The binder covers a largely helical surface of its target, the retrovirus-related Pol polyprotein from transposon opus of Gastropoda (possibly a single domain of it). This surface mixes nonpolar patches with charged side chains and adjoining loops, and the binder, a 73-residue miniprotein, meets it with two helices. All structures and outcomes here are model predictions, so experiments might show something different.

Target: MSQPQGESIQALLAALTSQLQSMTVQPNISAVSLKLPEFWTTSPEVWFARVEAQFGTKNISTDKTKYDYVVSALDVKTAEEVQDVLVNPPDANKYSVLKRALLKAFGKS

Starting binder: NEEKKKRQKEILEQLRTLRKDLNQKQKEFERKLQEAEDAGDEDEAAQAFLSMHNYYIRQLFKLRKIAEKAKAQ

This is the structural model for those sequences.
Amino acid sequence: MSQPQGESIQALLAALTSQLQSMTVQPNISAVSLKLPEFWTTSPEVWFARVEAQFGTKNISTDKTKYDYVVSALDVKTAEEVQDVLVNPPDANKYSVLKRALLKAFGKS
Amino acid sequence: NEEKKKRQKEILEQLRTLRKDLNQKQKEFERKLQEAEDAGDEDEAAQAFLSMHNYYIRQLFKLRKIAEKAKAQ
């Protein structure tokens, strides 16, 4: 059995980029009981107020679950502004750290 | 030169590792989602799906950093 030899960096980058981009488009997700509106870069405080009300209505209180919901609501450009929290999330308080980072990046000072 | 050649080897290995991790995680996600759906556990299904979506976003950022490193001289 033979395998391709001499894979190029550019070929791998193109294939993986295409694969990951198709998987990170915010899909219509029927498997989740709650779907948040896309993050409002111009009104992040209002967005969080709405999101936290939805968490309360659906009894969503787990730190990891709240974090994951917020990440799912970010487009790629918005996620770039907080990528350090996404790539290297803290072990605890993931939601509050992400919320603080988003408010810092997009909130009114 | 030898530094550029070494860096290209490191980048290629990072991409191969990322591809391997992607394939493993995709299989793990499919298994977890199927198990949650079979059990009728909506919370477990949501956690599996959201965790996988978050994982894909993290890998996209890692890939973009690797691409910038490969493009920079």
């Amino acid at each position: 059995m033979s395998q391709p030899q001499g894979e190029s960096i550019q070929a791998l980058l193109a294939a993986l980029t295409s694969q990951l981009q198709s998987m990170t488009v915010q899909p219509n997700i029927s498997a989740v009981s709650l779907k948040l509106p896309e993050f409002w870069t111009t009104s992040p405080e209002v967005w969080f107020a709405r999101v936290e009300a939805q968490f309360g209505t659906k009894n969503i209180s787990t730190d990891k679950t709240k974090y994951d919901y917020v990440v799912s609501a970010l487009d790629v450009k918005t996620a770039e502004e907080v990528q350090d929290v996404l790539v290297n999330p803290p072990d605890a308080n993931k939601y509050s750290v992400l919320k603080r980072a988003l408010l810092k990046a997009f909130g009114k000072s | 030169n030898e530094e550029k050649k070494k860096r290209q080897k490191e980048i290629l290995e990072q991409l191969r590792t990322l591809r391997k991790d992607l394939n493993q995680k995709q299989k793990e996600f499919e298994r977890k989602l199927q198990e949650a759906e079979d059990a009728g556990d909506e919370d477990e299904a949501a956690q599996a799906f959201l965790s996988m979506h978050n994982y894909y976003i993290r890998q996209l950022f890692k890939l973009r950093k690797i691409a910038e490193k490969a493009k920079a001289q």

Each design makes its changes to the running best, initially the starting binder, and is compared with it.

## Design 1

How does predicted binding shift, if at all, with A46Q and I57L?

Result: It shifts upward, and both changes carry forward. In the binder's second helix, Ala46 touches only target Val32. Gln46 keeps that contact and hydrogen-bonds to target Tyr69 and the Leu34 backbone, while Leu57 retains target Thr24 and adds Ala79. Glutamine's reach and polar tip probably suit this loop edge, though either change could be responsible.

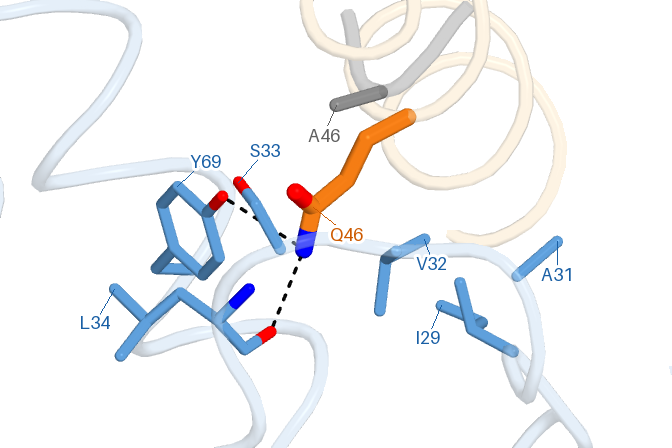
A46Q near target Val32, Leu34 and Tyr69, with the old side chain gray, the new one orange and target residues blue. Throughout, dashed lines are the polar contacts of just the one model drawn; some don't hold up in repeat predictions, and the text doesn't count them.

## Design 2

Do R16I and A70V favour or disfavour predicted binding?

Result: They do neither, and the running best stands. Ile16, in the binder's first helix, gives up arginine's salt bridge to target Glu7 and only grazes Leu12. Val70 sits more snugly than alanine against target Ile9 and Leu13. The loss and gain may cancel.

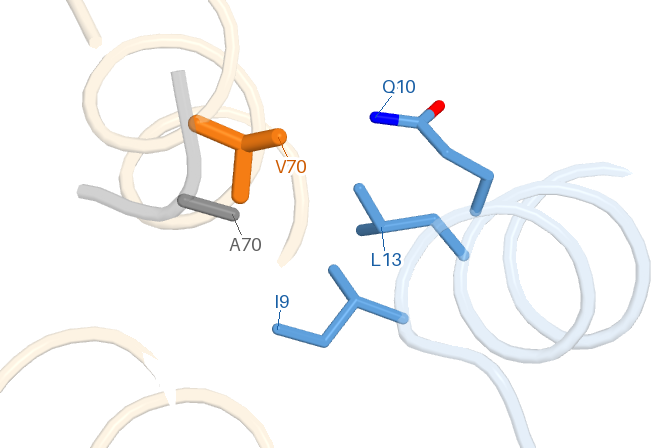
A70V beside target Ile9 and Leu13.

## Design 3

Are E42D and K65R expected to help or harm binding?

Result: They help, and both are kept. Neither original residue holds a steady target contact. Asp42 merely brushes target Ala31, but Arg65 forms a salt bridge with target Asp84, hydrogen-bonds to Gln83 and rests against Val87. Arginine's broad, charged tip can serve several partners at once, making it the likelier contributor.

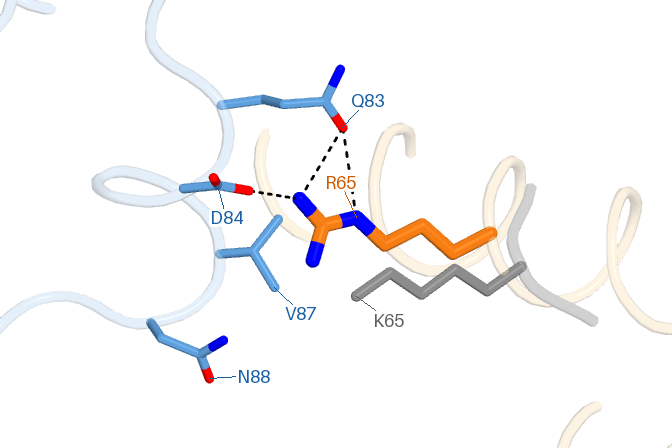
K65R with target Gln83, Asp84 and Val87.

## Design 4

Which direction does predicted binding move with I11W and R65N?

Result: Downward, so both are dropped. Trp11 touches target Ile9 just as isoleucine does, finding no new partner. Short, neutral Asn65 loses target Asp84 and Val87 and hardly reaches Gln83, which plausibly explains the decline.

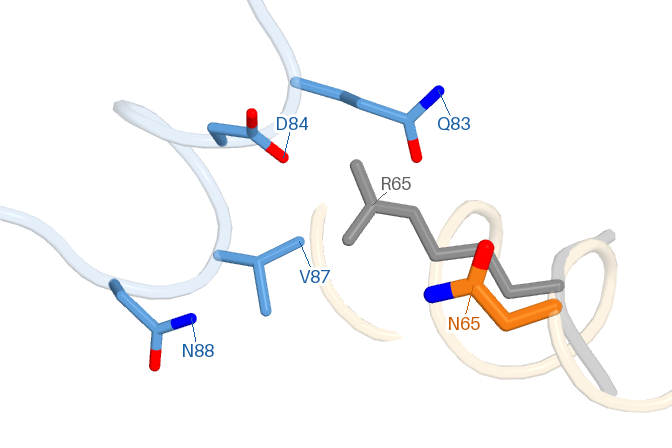
R65N near target Gln83, Asp84 and Val87.

## Design 5

What shift in binding, if any, is predicted for R19N and L22I?

Result: A downward shift, and neither is kept. Asn19 still meets target Leu16 but loses arginine's contact with Leu12 and salt bridge to Glu7. Binder Arg16 loses its bridge to that glutamate too. Ile22 keeps target Leu20 but leaves Gln19. Together the changes seem to loosen the first helix's hold.

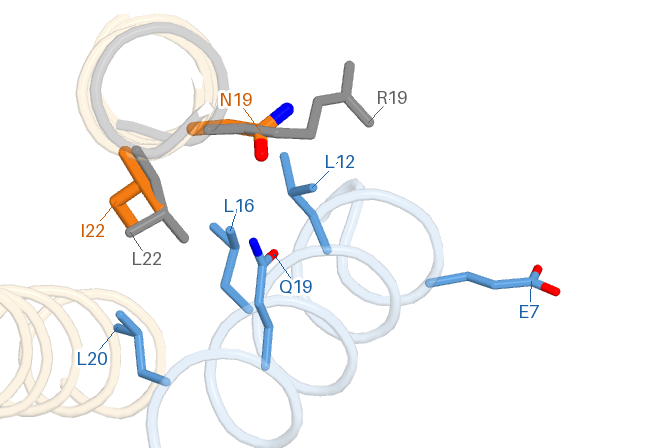
R19N and L22I facing target Glu7, Leu12, Leu16, Gln19 and Leu20.

## Design 6

Does the model find Q46N and F61I favourable or unfavourable for binding?

Result: Unfavourable, so the running best stays. Asn46 still hydrogen-bonds to target Tyr69 but loses glutamine's bonds to Ser33 and Leu34. Ile61 keeps target Ala79, Glu80 and Gln83 but lacks phenylalanine's contacts with Leu86 and Val87. Both replacements may simply be too short.

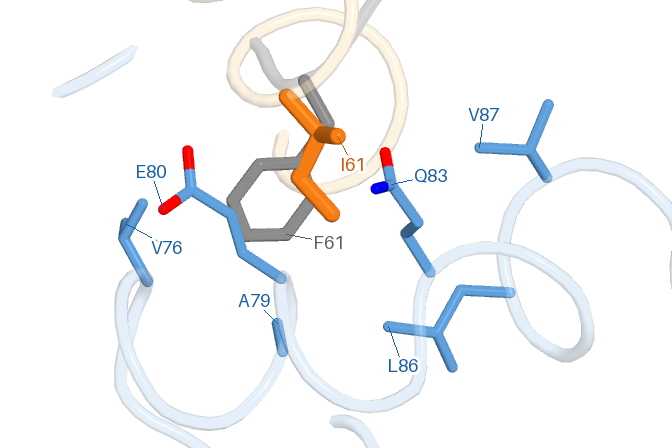
F61I among target Ala79, Glu80, Gln83, Leu86 and Val87.

## Design 7

Do L22A and R65Y help or harm predicted binding?

Result: They harm it and are discarded. Ala22 scarcely reaches target Gln19 and Leu20, which leucine lies against. Tyr65 makes no lasting contact, forfeiting arginine's links to target Gln83, Asp84 and Val87. Bulk apparently cannot replace a charged hydrogen-bond donor here, although the loss at 22 may also count.

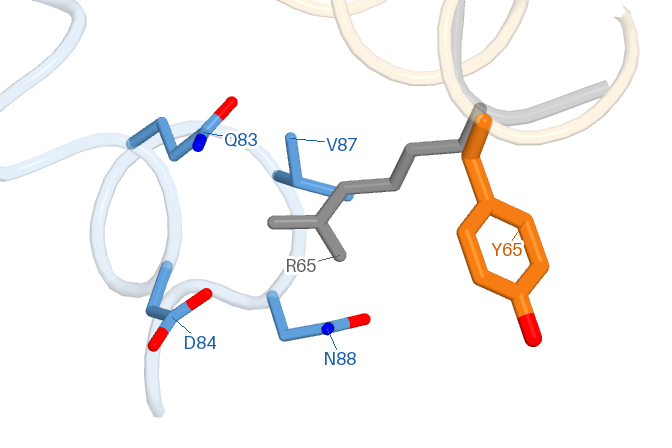
R65Y near target Gln83, Asp84 and Val87.

## Design 8

Which way is binding expected to move with N54T and L63F?

Result: Upward, and this becomes the running best. Thr54 keeps a hydrogen bond to target Asp68 and contact with Val71, but loses asparagine's bond to the Asp68 backbone. Phe63 meets the same target residues as leucine: Leu13, Leu16, Thr17 and Leu20. Its ring may fill this greasy patch better, but the contacts alone do not explain the gain.

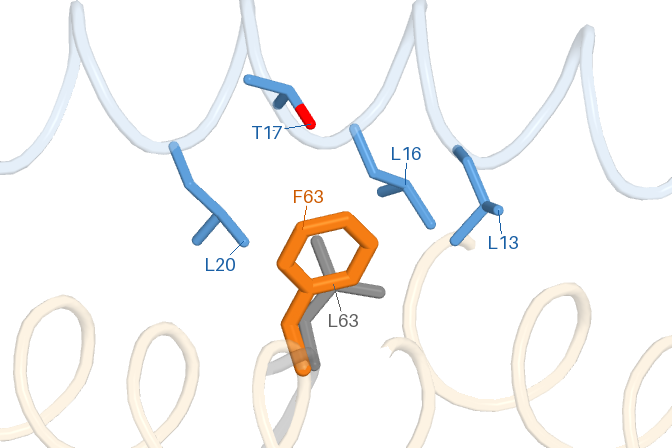
L63F against target Leu13, Leu16, Thr17 and Leu20.

## Design 9

How, if at all, do L22E and L57N shift computed binding?

Result: They shift it downward and are set aside. Glu22 loses target Leu20 and only skims Leu16. Asn57 trades target Ala79 and Leu86 for Val71. Both put polar groups where leucine meets nonpolar surface, probably shedding water without gaining a hydrogen bond in return.

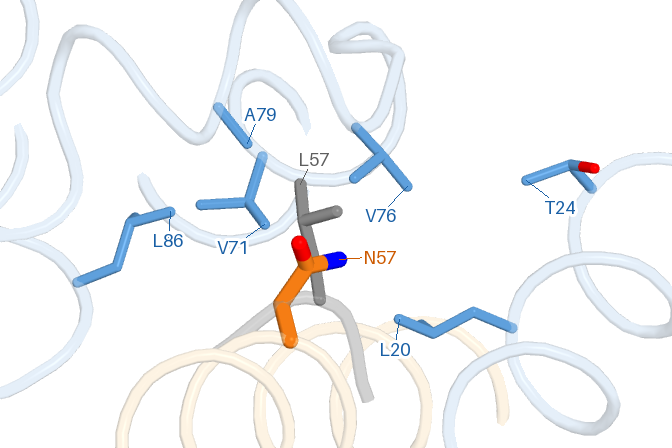
L57N near target Val71, Ala79 and Leu86.

## Design 10

Are F61L and F63Y predicted to favour or disfavour binding?

Result: They disfavour it, so both phenylalanines stay. Leu61 keeps most of the ring's partners, exchanging target Val76 for Val87. Tyr63 retains its patch and adds a hydrogen bond to target Thr17. The contacts offer no clear explanation, though leucine may fill less space, or the hydroxyl may be costly to bury.

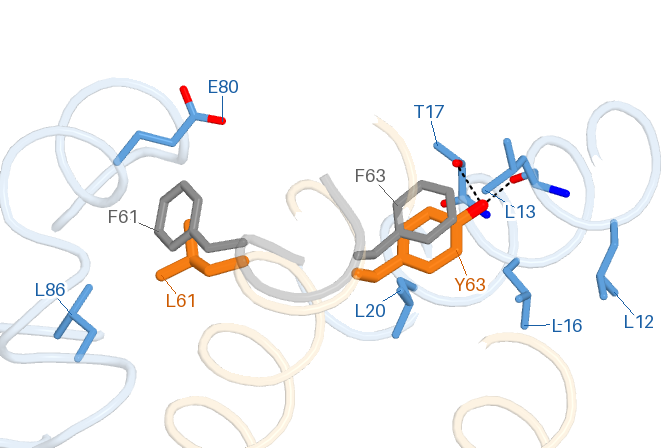
F61L and F63Y with target Leu13, Leu16, Thr17, Leu20, Glu80 and Leu86.

## Design 11

In the model, do H53Y and E68A help or harm binding?

Result: Neither, really, and they are not kept. Tyr53 preserves histidine's contacts with target Val71 and Ser72 and adds a hydrogen bond to the Leu74 backbone. Binder Thr54 loses its contact with Val71, perhaps offsetting that. Binder position 68 has no stable target contact with either side chain.

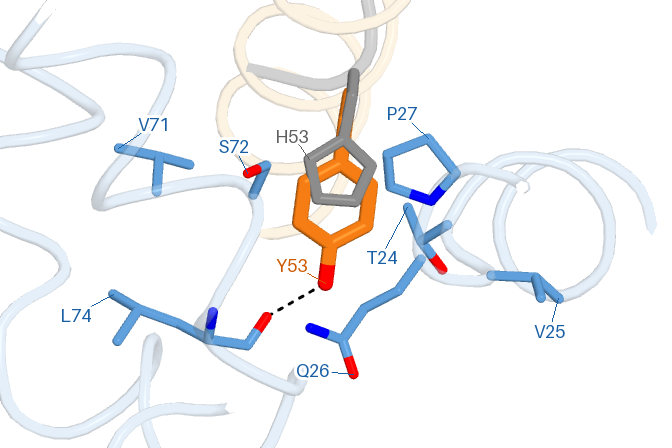
H53Y beside target Val71, Ser72 and Leu74.

## Design 12

Where does predicted binding go with F49Q and H53Y?

Result: Nowhere; it stays about flat, and the running best holds. Phe49 only grazes target Pro27 and Ile29, and Gln49 grazes just Pro27, so little seems at stake. Tyr53 again bonds to the target's Leu74 backbone and now also lies along Thr24 through Pro27, without evident benefit.

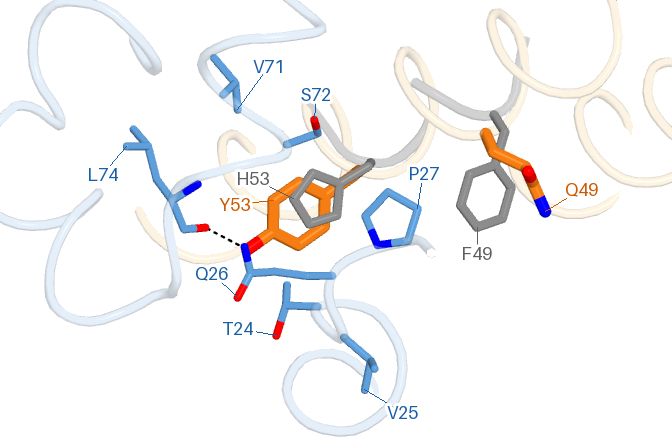
H53Y and F49Q near target Thr24 through Pro27, Val71, Ser72 and Leu74.

## Design 13

Is any shift in binding expected with H53Y and Q59S?

Result: It doesn't appreciably shift, and neither change is adopted. Ser59 loses only glutamine's faint contact with target Leu20. Tyr53 again gains the bond to target Leu74 while binder Thr54 loses Val71. Across these different pairings, tyrosine looks tolerated but no better than histidine.

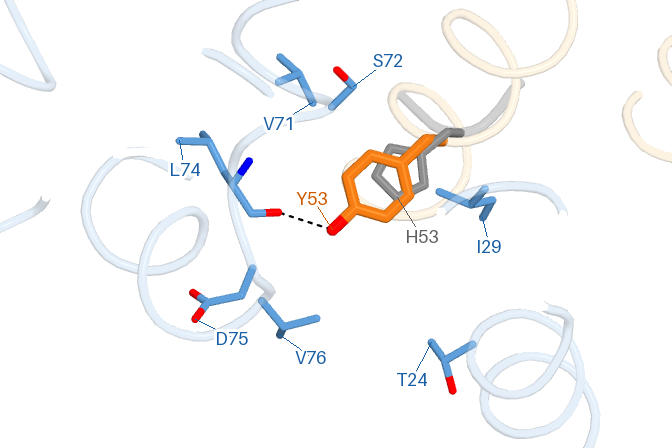
H53Y with target Val71, Ser72 and Leu74.

## Design 14

Do H53L and R64K work for or against modelled binding?

Result: Against it, so neither carries forward. Lys64 preserves arginine's salt bridge to target Glu80. Leu53, however, loses histidine's contact with target Val71 and only brushes Pro27 and Ser72. A flat ring may fit this spot better, though lysine could share in the decline.

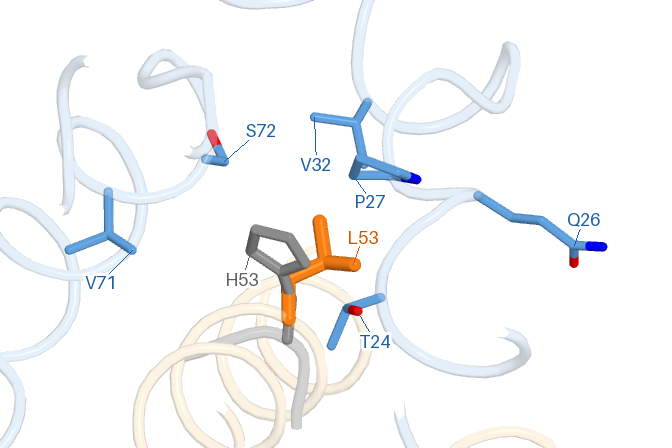
H53L near target Pro27, Val71 and Ser72.

## Design 15

Are N23Q and F61W predicted to help or harm binding?

Result: They harm it greatly and are dropped. Beforehand, Asn23 hydrogen-bonds to target Gln19, and Phe61 nestles among target Val76, Ala79, Glu80, Gln83 and Leu86. The new design has no reliable modelled placement, so its contacts cannot be read. Tryptophan may overfill the site, but that is conjecture.

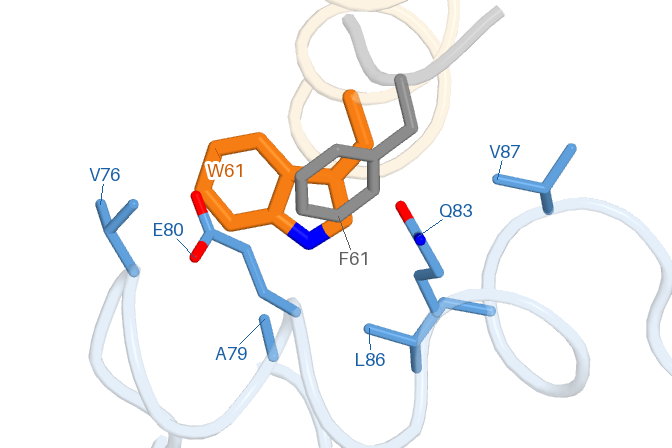
F61W with target Val76, Ala79, Glu80, Gln83, Leu86 and Val87.

## Design 16

In which direction do R58S and F63L move computed binding?

Result: It stays roughly level, and the running best is unchanged. Ser58 keeps the hydrogen bond to the target's Leu86 backbone but loses arginine's packing against Leu86, Val87 and Pro89. Leu63 covers the same patch as phenylalanine, while binder Tyr56 and Gln59 regain contact with target Leu20. This cautions against crediting Phe63 alone for the gain in design 8.

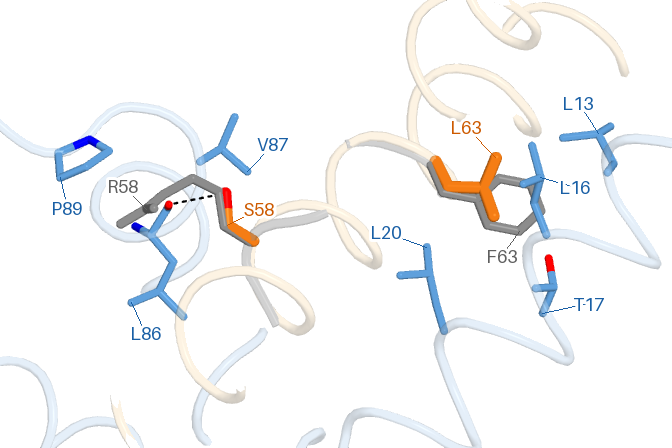
F63L and R58S with target Leu13, Leu16, Thr17, Leu20, Leu86, Val87 and Pro89.

## The overall best

Design 8 is the overall best, carrying E42D, A46Q, N54T, I57L, L63F and K65R. It is predicted to bind far better than the starting binder, with a confidently modelled interface.

Final binder: NEEKKKRQKEILEQLRTLRKDLNQKQKEFERKLQEAEDAGDDDEAQQAFLSMHTYYLRQLFKFRRIAEKAKAQ

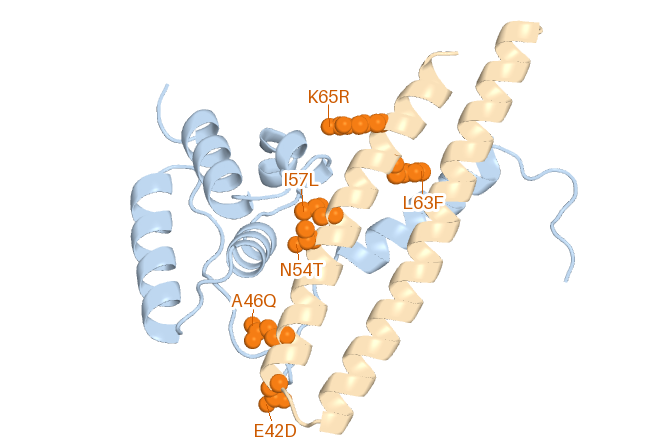
The final complex, with the target pale blue, the binder pale orange and side chains that differ from the start as orange spheres.

## What this target wants

Because the changes come in pairs, each preference is an inference. The predictions favour nonpolar binder residues over two target patches. Leu22 and a phenylalanine or leucine at 63, supported by Leu15, cover the target's leucine-rich helix from Leu12 to Leu20. Leu57 and Phe61 cover the region around target Ala79 and Leu86.

Around these patches, they favour polar side chains that reach their partners: binder Arg19 for target Glu7, Gln46 for the Leu34 backbone, and Arg65 for Gln83 and Asp84. Binder Thr54 bonds to target Asp68, Arg64 pairs with target Glu80, and position 53 appears to prefer a histidine or tyrosine ring. Binder positions 49, 58, 59 and 68 seem more forgiving.

The predictions argue against shortening binder residues 19, 46 or 65, putting tyrosine at 65, or replacing Leu22 or Leu57 with polar residues. Above all, they favour keeping Phe61, since designs with smaller or larger side chains there are all predicted to bind less well.